# Reshaping a minibinder for a PqqD family chaperone

Our target was the lasso peptide biosynthesis PqqD family chaperone from Paenibacillus rhizovicinus.

Target sequence: MSAERFHVKDRIVRSNELLASDMNGEKVLMSVKNGKYYNLGTIGGRIWELIERPASMERIVETLLEEFSVDESACLAQVTAFMTHLHRESLVQRFDVDSE

Starting minibinder: SSSEEEILEEIRKIIANFPPEAQEILLYFVEGFLDFREFVEENGGEENPEFRIFEFPVAELPEEERKALIEIFEILAKKFGFEVVEENN

Here is the predicted structure of the unmutated complex.
């Protein structure tokens, strides 16, 4: 079992030292540290905006369901997979309540 | 196009004083960005939110060369009409 799974109450925030731009309605990131460009797309770009400050997976899903025509059961799975990818790339981190 | 040639000329001036090996890496970065932009434009309309990664070999670059990468990225973004924002938290 991977210890890297996100739970619905986990709070997530952006990592530092990234450059971002909107390209044709899609969010693009550049990480000099990782030597990579990332296309987050439109929905992924919105998730990126929502985690400018620490936000829970649950709140992110609620916001996306209100703003986009997405299926509720698919939305959670897609946000979880997306966030797992961002975490693997060190673009986000878990925001620990004790570190406030 | 003549506008791409103008951007490449500007970038070559920025990197001219770096060692040749660094210049090759920085130009590879530019080529990678151009390929990445084309890929996004061809595939950005898909319903599946694909998390796309395009790698370039810039790990361990000295500070001055990393500043040049940021400057180059800003030039490319401006050429294509995008605003660049540094993310600090």

Every structure and outcome here came from computation, and none from an experiment.

## Arg52Ile, Ile53Leu and Phe82Tyr

If the binder took on Arg52Ile, Ile53Leu and Phe82Tyr, its engagement was predicted to weaken relative to the starting design, our first reference. The changes removed a charge and reshaped a side chain in the first strand, and added a hydroxyl to a loop. Neither design could be placed reliably on the target, so contacts offered no explanation.

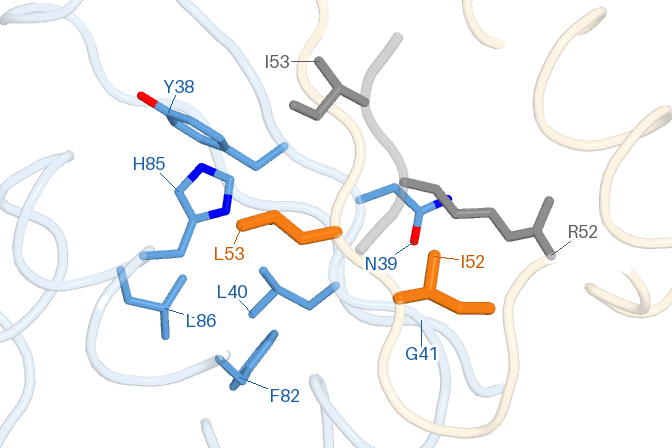
Ile53Leu and Arg52Ile near target Tyr38, Asn39 and Leu40, old binder overlaid on the new pose, with old side chains gray, new ones orange and target residues blue. In every panel, a dashed line is a polar contact in that particular model; the text counts only contacts that most of the models share.

## Phe36Trp, Phe73Val and Glu87Ile

This candidate's affinity was estimated to be lower than the reference's. It enlarged one helical side chain, shrank another and made a second-strand position hydrophobic, but its placement stayed uncertain.

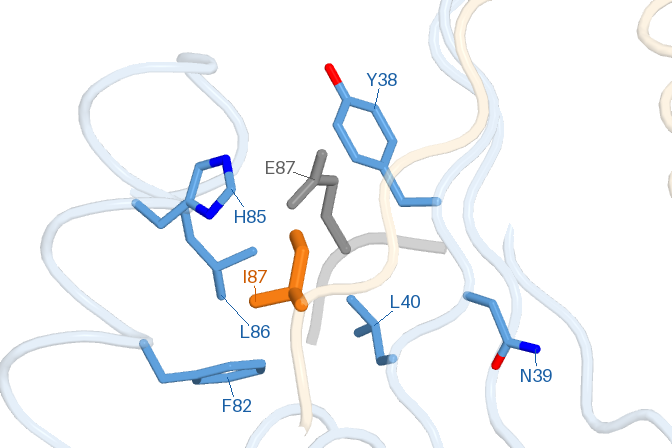
Glu87Ile with target Tyr38, Leu40 and Phe82, old binder overlaid on the new pose.

## Phe51Asn, Phe82Tyr and Val85Glu

Next came Phe51Asn, Phe82Tyr and Val85Glu, and the result was a looser predicted binder. All three added polarity, in two loops and the second strand. Again we had no trustworthy interface to inspect.

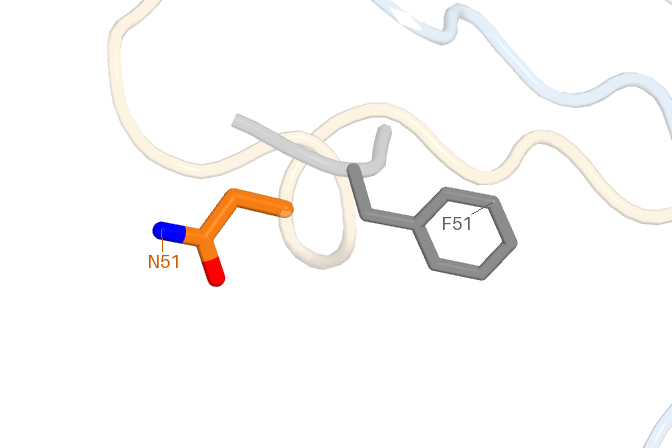
Phe51Asn, old binder overlaid on the new pose, with no target residue near enough to draw.

## Phe51Ile, Arg52Thr and Val58Ile

With these branched side chains in and around the binder's first strand, engagement was expected to suffer. No dependable binding arrangement emerged to tell us why, and the starting design remained the reference.

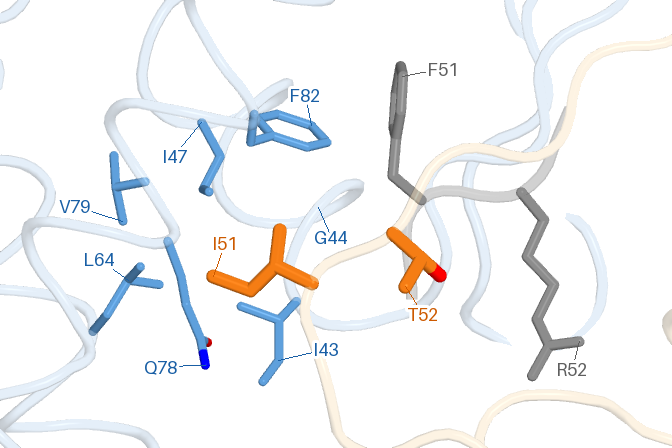
Phe51Ile and Arg52Thr with target Ile43, Ile47 and Phe82, old binder overlaid on the new pose.

## Pro49Phe and Glu87Ser

The affinity of the Pro49Phe, Glu87Ser candidate was estimated to exceed the reference's. Now we had an interface to look at. From a binder loop, Phe49 nestled against target Ile43, Ile47, Leu64, Gln78 and Val79, a largely hydrophobic pocket among helices that plausibly suited a big nonpolar ring. On the second strand, Ser87 hydrogen-bonded to the backbone of target Arg14. Either change could have helped, and both went into the new reference.

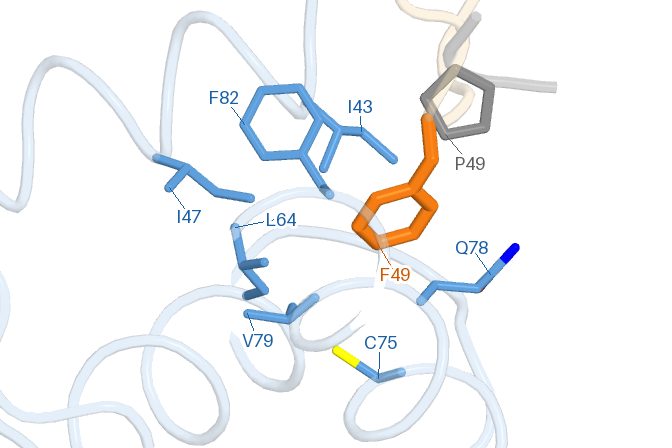
Pro49Phe among target Ile43, Ile47, Leu64 and Val79.

## Glu50Gly, Phe54Val and Val85Phe

Here we evaluated Glu50Gly, Phe54Val and Val85Phe, and got a weaker predicted binder. In the reference, binder Glu50 only grazed the target. Phe54 and Val85 made backbone hydrogen bonds to target Tyr37 and Leu18 respectively, and lay against those residues too. The candidate could no longer be placed reliably, perhaps because both binder strands were altered at once.

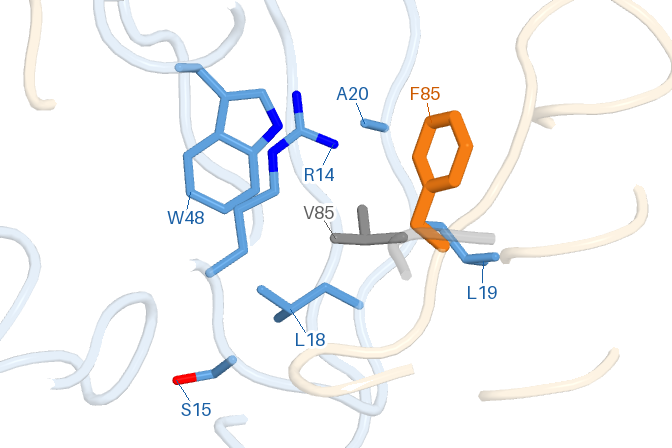
Val85Phe near target Arg14, Leu18 and Trp48, candidate overlaid on the earlier pose.

## Gly45Thr and Ile53Tyr

Given Gly45Thr and Ile53Tyr, the binder's engagement was predicted to stay about the same. Its loop residue Thr45 kept the backbone hydrogen bond to target Glu26 and added another through its hydroxyl. Strand residue Tyr53 still touched target Lys36 and Tyr38, but no longer Glu89. Gains and losses may have cancelled, and the reference stood.

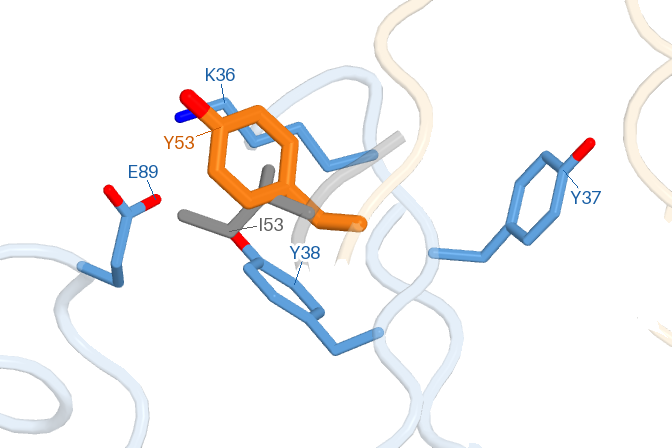
Ile53Tyr beside target Lys36, Tyr38 and Glu89.

## Asn48Trp and Asn88Glu

This candidate's estimated affinity fell far below the reference's, and its placement became uncertain. Binder Asn48 had only brushed the target helix around Ile43, while Asn88 had hydrogen-bonded to the backbone of target Glu52. A bulky ring in the first loop position, or a negative charge beside Glu52 in the second, could have been responsible.

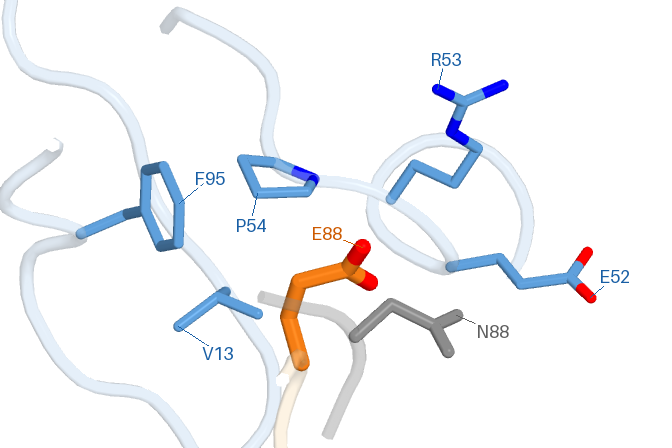
Asn88Glu near target Glu52 and Arg53.

## Val58Thr, Phe82Tyr and Val85Phe

We turned to Val58Thr, Phe82Tyr and Val85Phe, which gave a tighter predicted binder and a new reference. The binder's Thr58 stayed against target Gly35, and its hydroxyl found the backbone of target Val32. Binder Tyr82 kept only target Met23 from a broad patch, while Phe85's backbone paired with target Ala20 instead of Leu18, suggesting that the strand had shifted.

Notice that Phe82Tyr and Val85Phe had both appeared in losing candidates. Their value may have depended on the surrounding sequence.

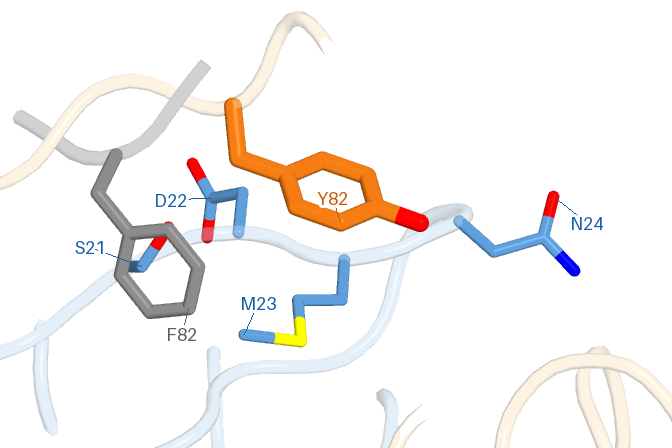
Phe82Tyr near target Ser21, Asp22 and Met23, old binder overlaid on the new pose.

## Phe33Leu and Phe49Gln

If the binder took on Phe33Leu and Phe49Gln, its engagement was expected to drop sharply. Its helical Phe33 had rested on target Met23 and Tyr37, and Phe49 had filled the hydrophobic pocket. With both rings gone, no reliable placement remained. Losing that nonpolar surface was a likely cause, though we could not divide the blame.

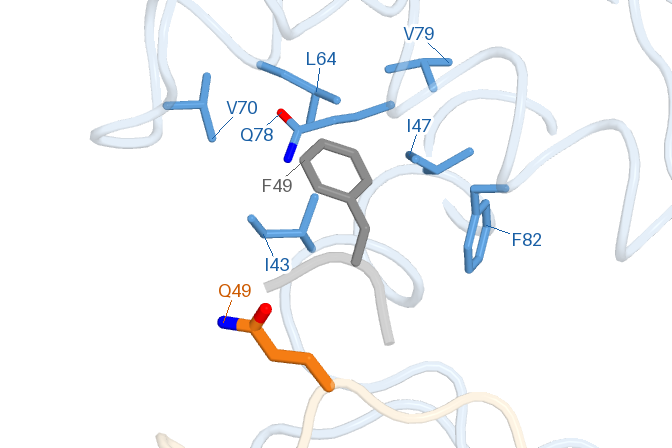
Phe49Gln among target Ile43, Ile47 and Val79, candidate overlaid on the earlier pose.

## Phe36Ile, Asn48Pro and Ala59Glu

The affinity of this candidate was estimated to be higher, so all three changes joined the reference. In the binder's second helix, Ile36 kept target Val28 and Asn39 but let go of Tyr37, and nearby Val40 reached target Glu26. Binder Pro48 only skimmed target Ile43, and position 59 had no lasting contact before or after. Proline may have stiffened the loop, but the contacts did not explain the gain.

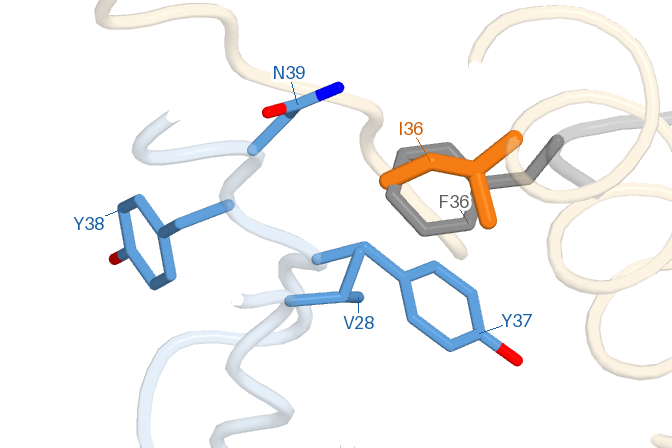
Phe36Ile beside target Val28, Tyr37 and Asn39.

## Phe49Ile, Phe56Leu and Glu86Asp

It was then the turn of Phe49Ile, Phe56Leu and Glu86Asp, which made a looser predicted binder. Its Ile49 had no lasting contact with the pocket. On its first strand, Leu56 touched only target Gly35, losing Met30, Lys36, Tyr37 and a backbone hydrogen bond. Binder Asp86 still met target Leu19, so the two lost rings were the likelier suspects.

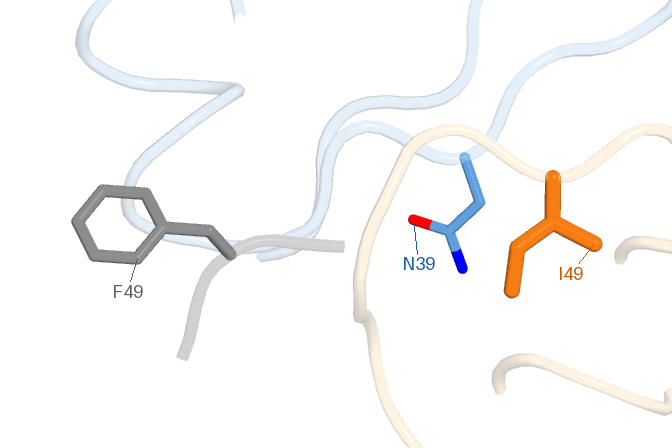
Phe49Ile near target Asn39, old binder overlaid on the new pose.

## Phe49His, Phe56Tyr and Ile70Lys

With Phe49His, Phe56Tyr and Ile70Lys, engagement was predicted to be roughly preserved. Yet binder His49 left the pocket and merely grazed target Asn39, Tyr56 had no stable contact, and helical Lys70 kept target Leu19 but lost Val32. Binder Phe51 also lost target Tyr38, Leu40 and His85. These contacts did not explain the even result, which cautioned against calling either replaced phenylalanine indispensable. The reference stayed.

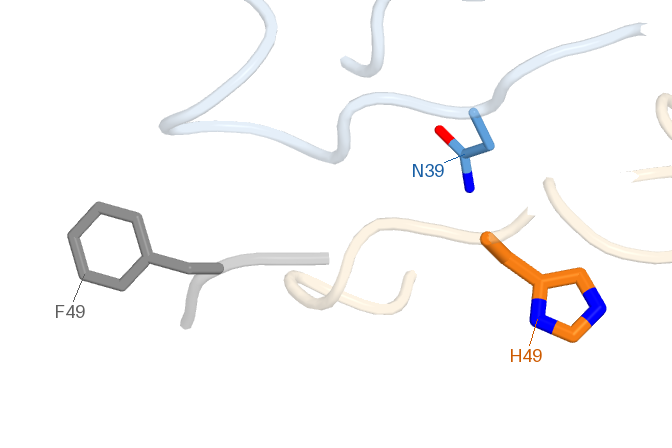
Phe49His near target Asn39, old binder overlaid on the new pose.

## Phe33Val and Phe49Ile

This candidate's affinity was estimated to be much lower, and its position on the target became unclear. Both replacements were hydrophobic, but they may have been too short to reach target Met23 and Tyr37, and the pocket around target Ile47, as the rings had. Once again, changing binder positions 33 and 49 together was costly.

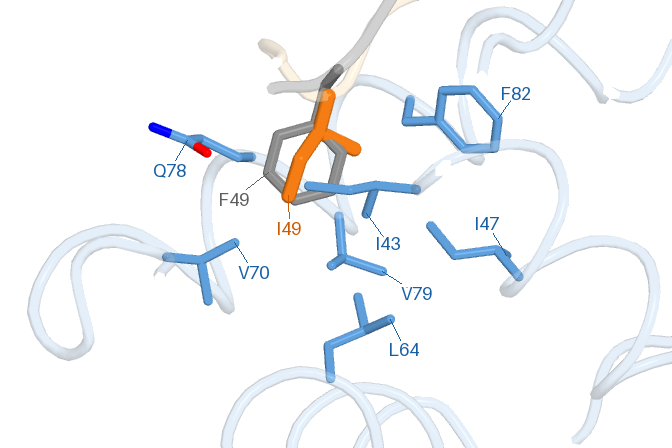
Phe49Ile with target Ile43, Ile47, Leu64 and Val79.

## Val40Ile, Pro48Met and Glu74Lys

We next evaluated Val40Ile, Pro48Met and Glu74Lys, obtaining a tighter predicted binder that became the reference. Its helical Ile40, one carbon larger, kept target Met23 and Glu26 and also reached Asn39. Binder Met48 and Lys74 made little or no contact. In the loop, however, binder Glu46 regained a backbone hydrogen bond to target Thr42, and Glu47 settled against target Ile43 and Phe68. A fuller helix face and a reseated loop may both have contributed.

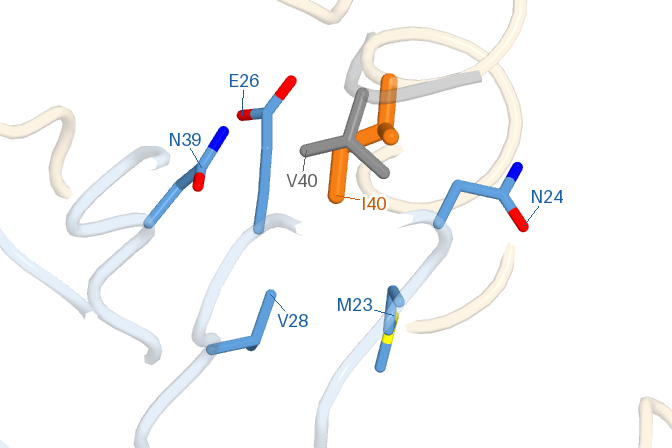
Val40Ile beside target Met23, Glu26 and Asn39.

## Met48Pro, Glu50Gly and Phe54Val

If the binder took these three changes, its engagement was expected to remain similar. Its Pro48 and Gly50 formed backbone hydrogen bonds with the target between Leu40 and Gly44, while its Glu46 and Glu47 lost their contacts, apparently an even trade. Binder Val54 kept both the backbone bond and the contact with target Tyr37, so a ring seemed unnecessary there in this setting. We kept the reference.

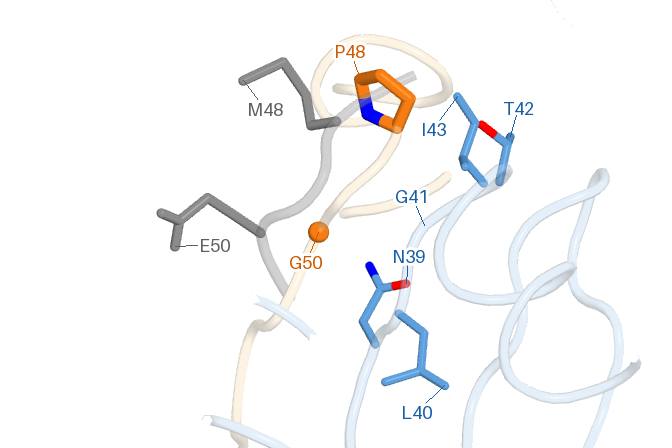
Met48Pro and Glu50Gly along target Leu40, Thr42 and Ile43.

## Arg52Met, Leu69Ala and Asn89Asp

The estimated affinity of this candidate was below the reference's. Binder Met52 preserved the backbone pairing with target Asn39. But in the binder's third helix, the small Ala69 lost target Val32, and at its tail Asp89 lost a hydrogen bond and contact with target Asn16. Binder Glu50 also came near target Glu26, a like charge. Any of these might have hurt.

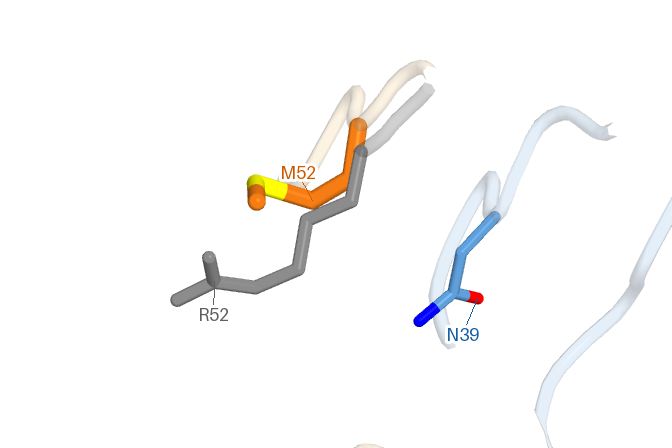
Arg52Met beside target Asn39.

## Ile40Gln, Thr58Asp and Phe73Tyr

With Ile40Gln, Thr58Asp and Phe73Tyr under evaluation, we got a far looser predicted binder. Its Gln40 lost target Asn39, its Asp58 left target Gly35, and its Glu46 and Glu47 came away. Binder Tyr73 gained hydrogen bonds to target Ser21 while keeping Leu19, Met30 and Tyr37. Those bonds may not have repaid the lost contacts and the cost of drawing polar groups out of water.

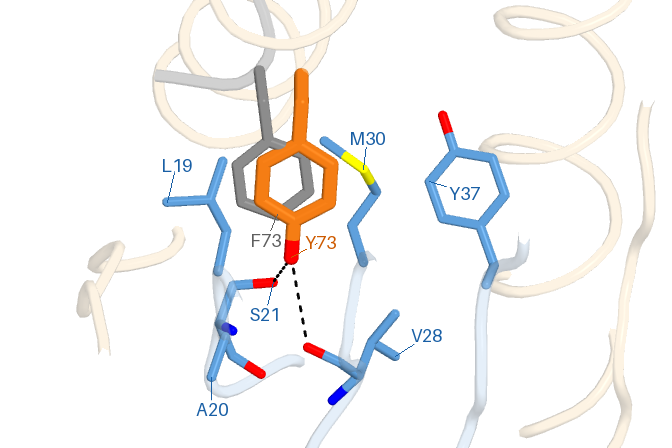
Phe73Tyr among target Leu19, Ser21, Met30 and Tyr37.

## What the predictions favored

The best design was the candidate that introduced Val40Ile, Pro48Met and Glu74Lys. It also carried Phe36Ile, Pro49Phe, Val58Thr, Ala59Glu, Phe82Tyr, Val85Phe and Glu87Ser. It was predicted to bind far better than the start, with a confidently modelled interface.

Final sequence: SSSEEEILEEIRKIIANFPPEAQEILLYFVEGFLDIREFIEENGGEEMFEFRIFEFPTEELPEEERKALIEIFKILAKKFGYEVFESNN

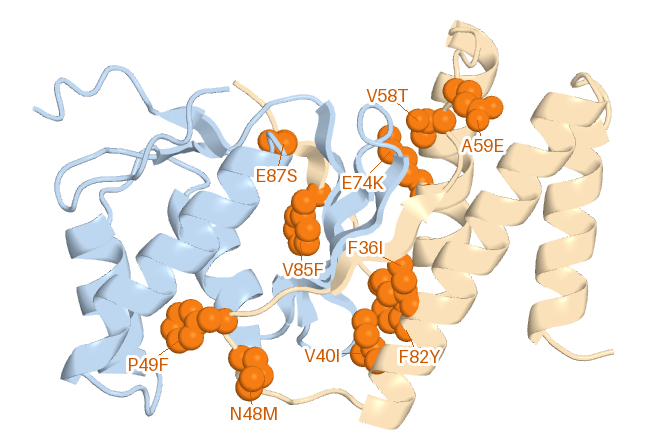
The final complex, target pale blue and binder pale orange, with side chains that differ from the start as orange spheres.

So what did this target want? The predictions favored backbone pairing along two strand edges: binder positions 52, 54 and 56 with target Asn39, Tyr37 and Gly35, and binder 85 and 87 with target Ala20 and Leu18. Side chains could vary at 54, and perhaps at 52.

Around that frame, they favored nonpolar bulk. Binder Phe49 filled the pocket at target Ile47, with Phe51 against target Leu40 and Phe82. Binder Phe29, Phe33, Phe56 and Phe73 covered the surface around target Tyr37. Isoleucine suited binder positions 36 and 40, while Leu69 and Ile70 covered target Val32. Small, neutral polar residues fitted at binder 58, 87 and 89, near the target's backbone.

The predictions disfavored shrinking binder positions 33 and 49 together, and candidates with acids at 58, 88 or 89. Extra hydrogen bonds did not guarantee a gain. Since every change came with others, these preferences were inferences about combinations.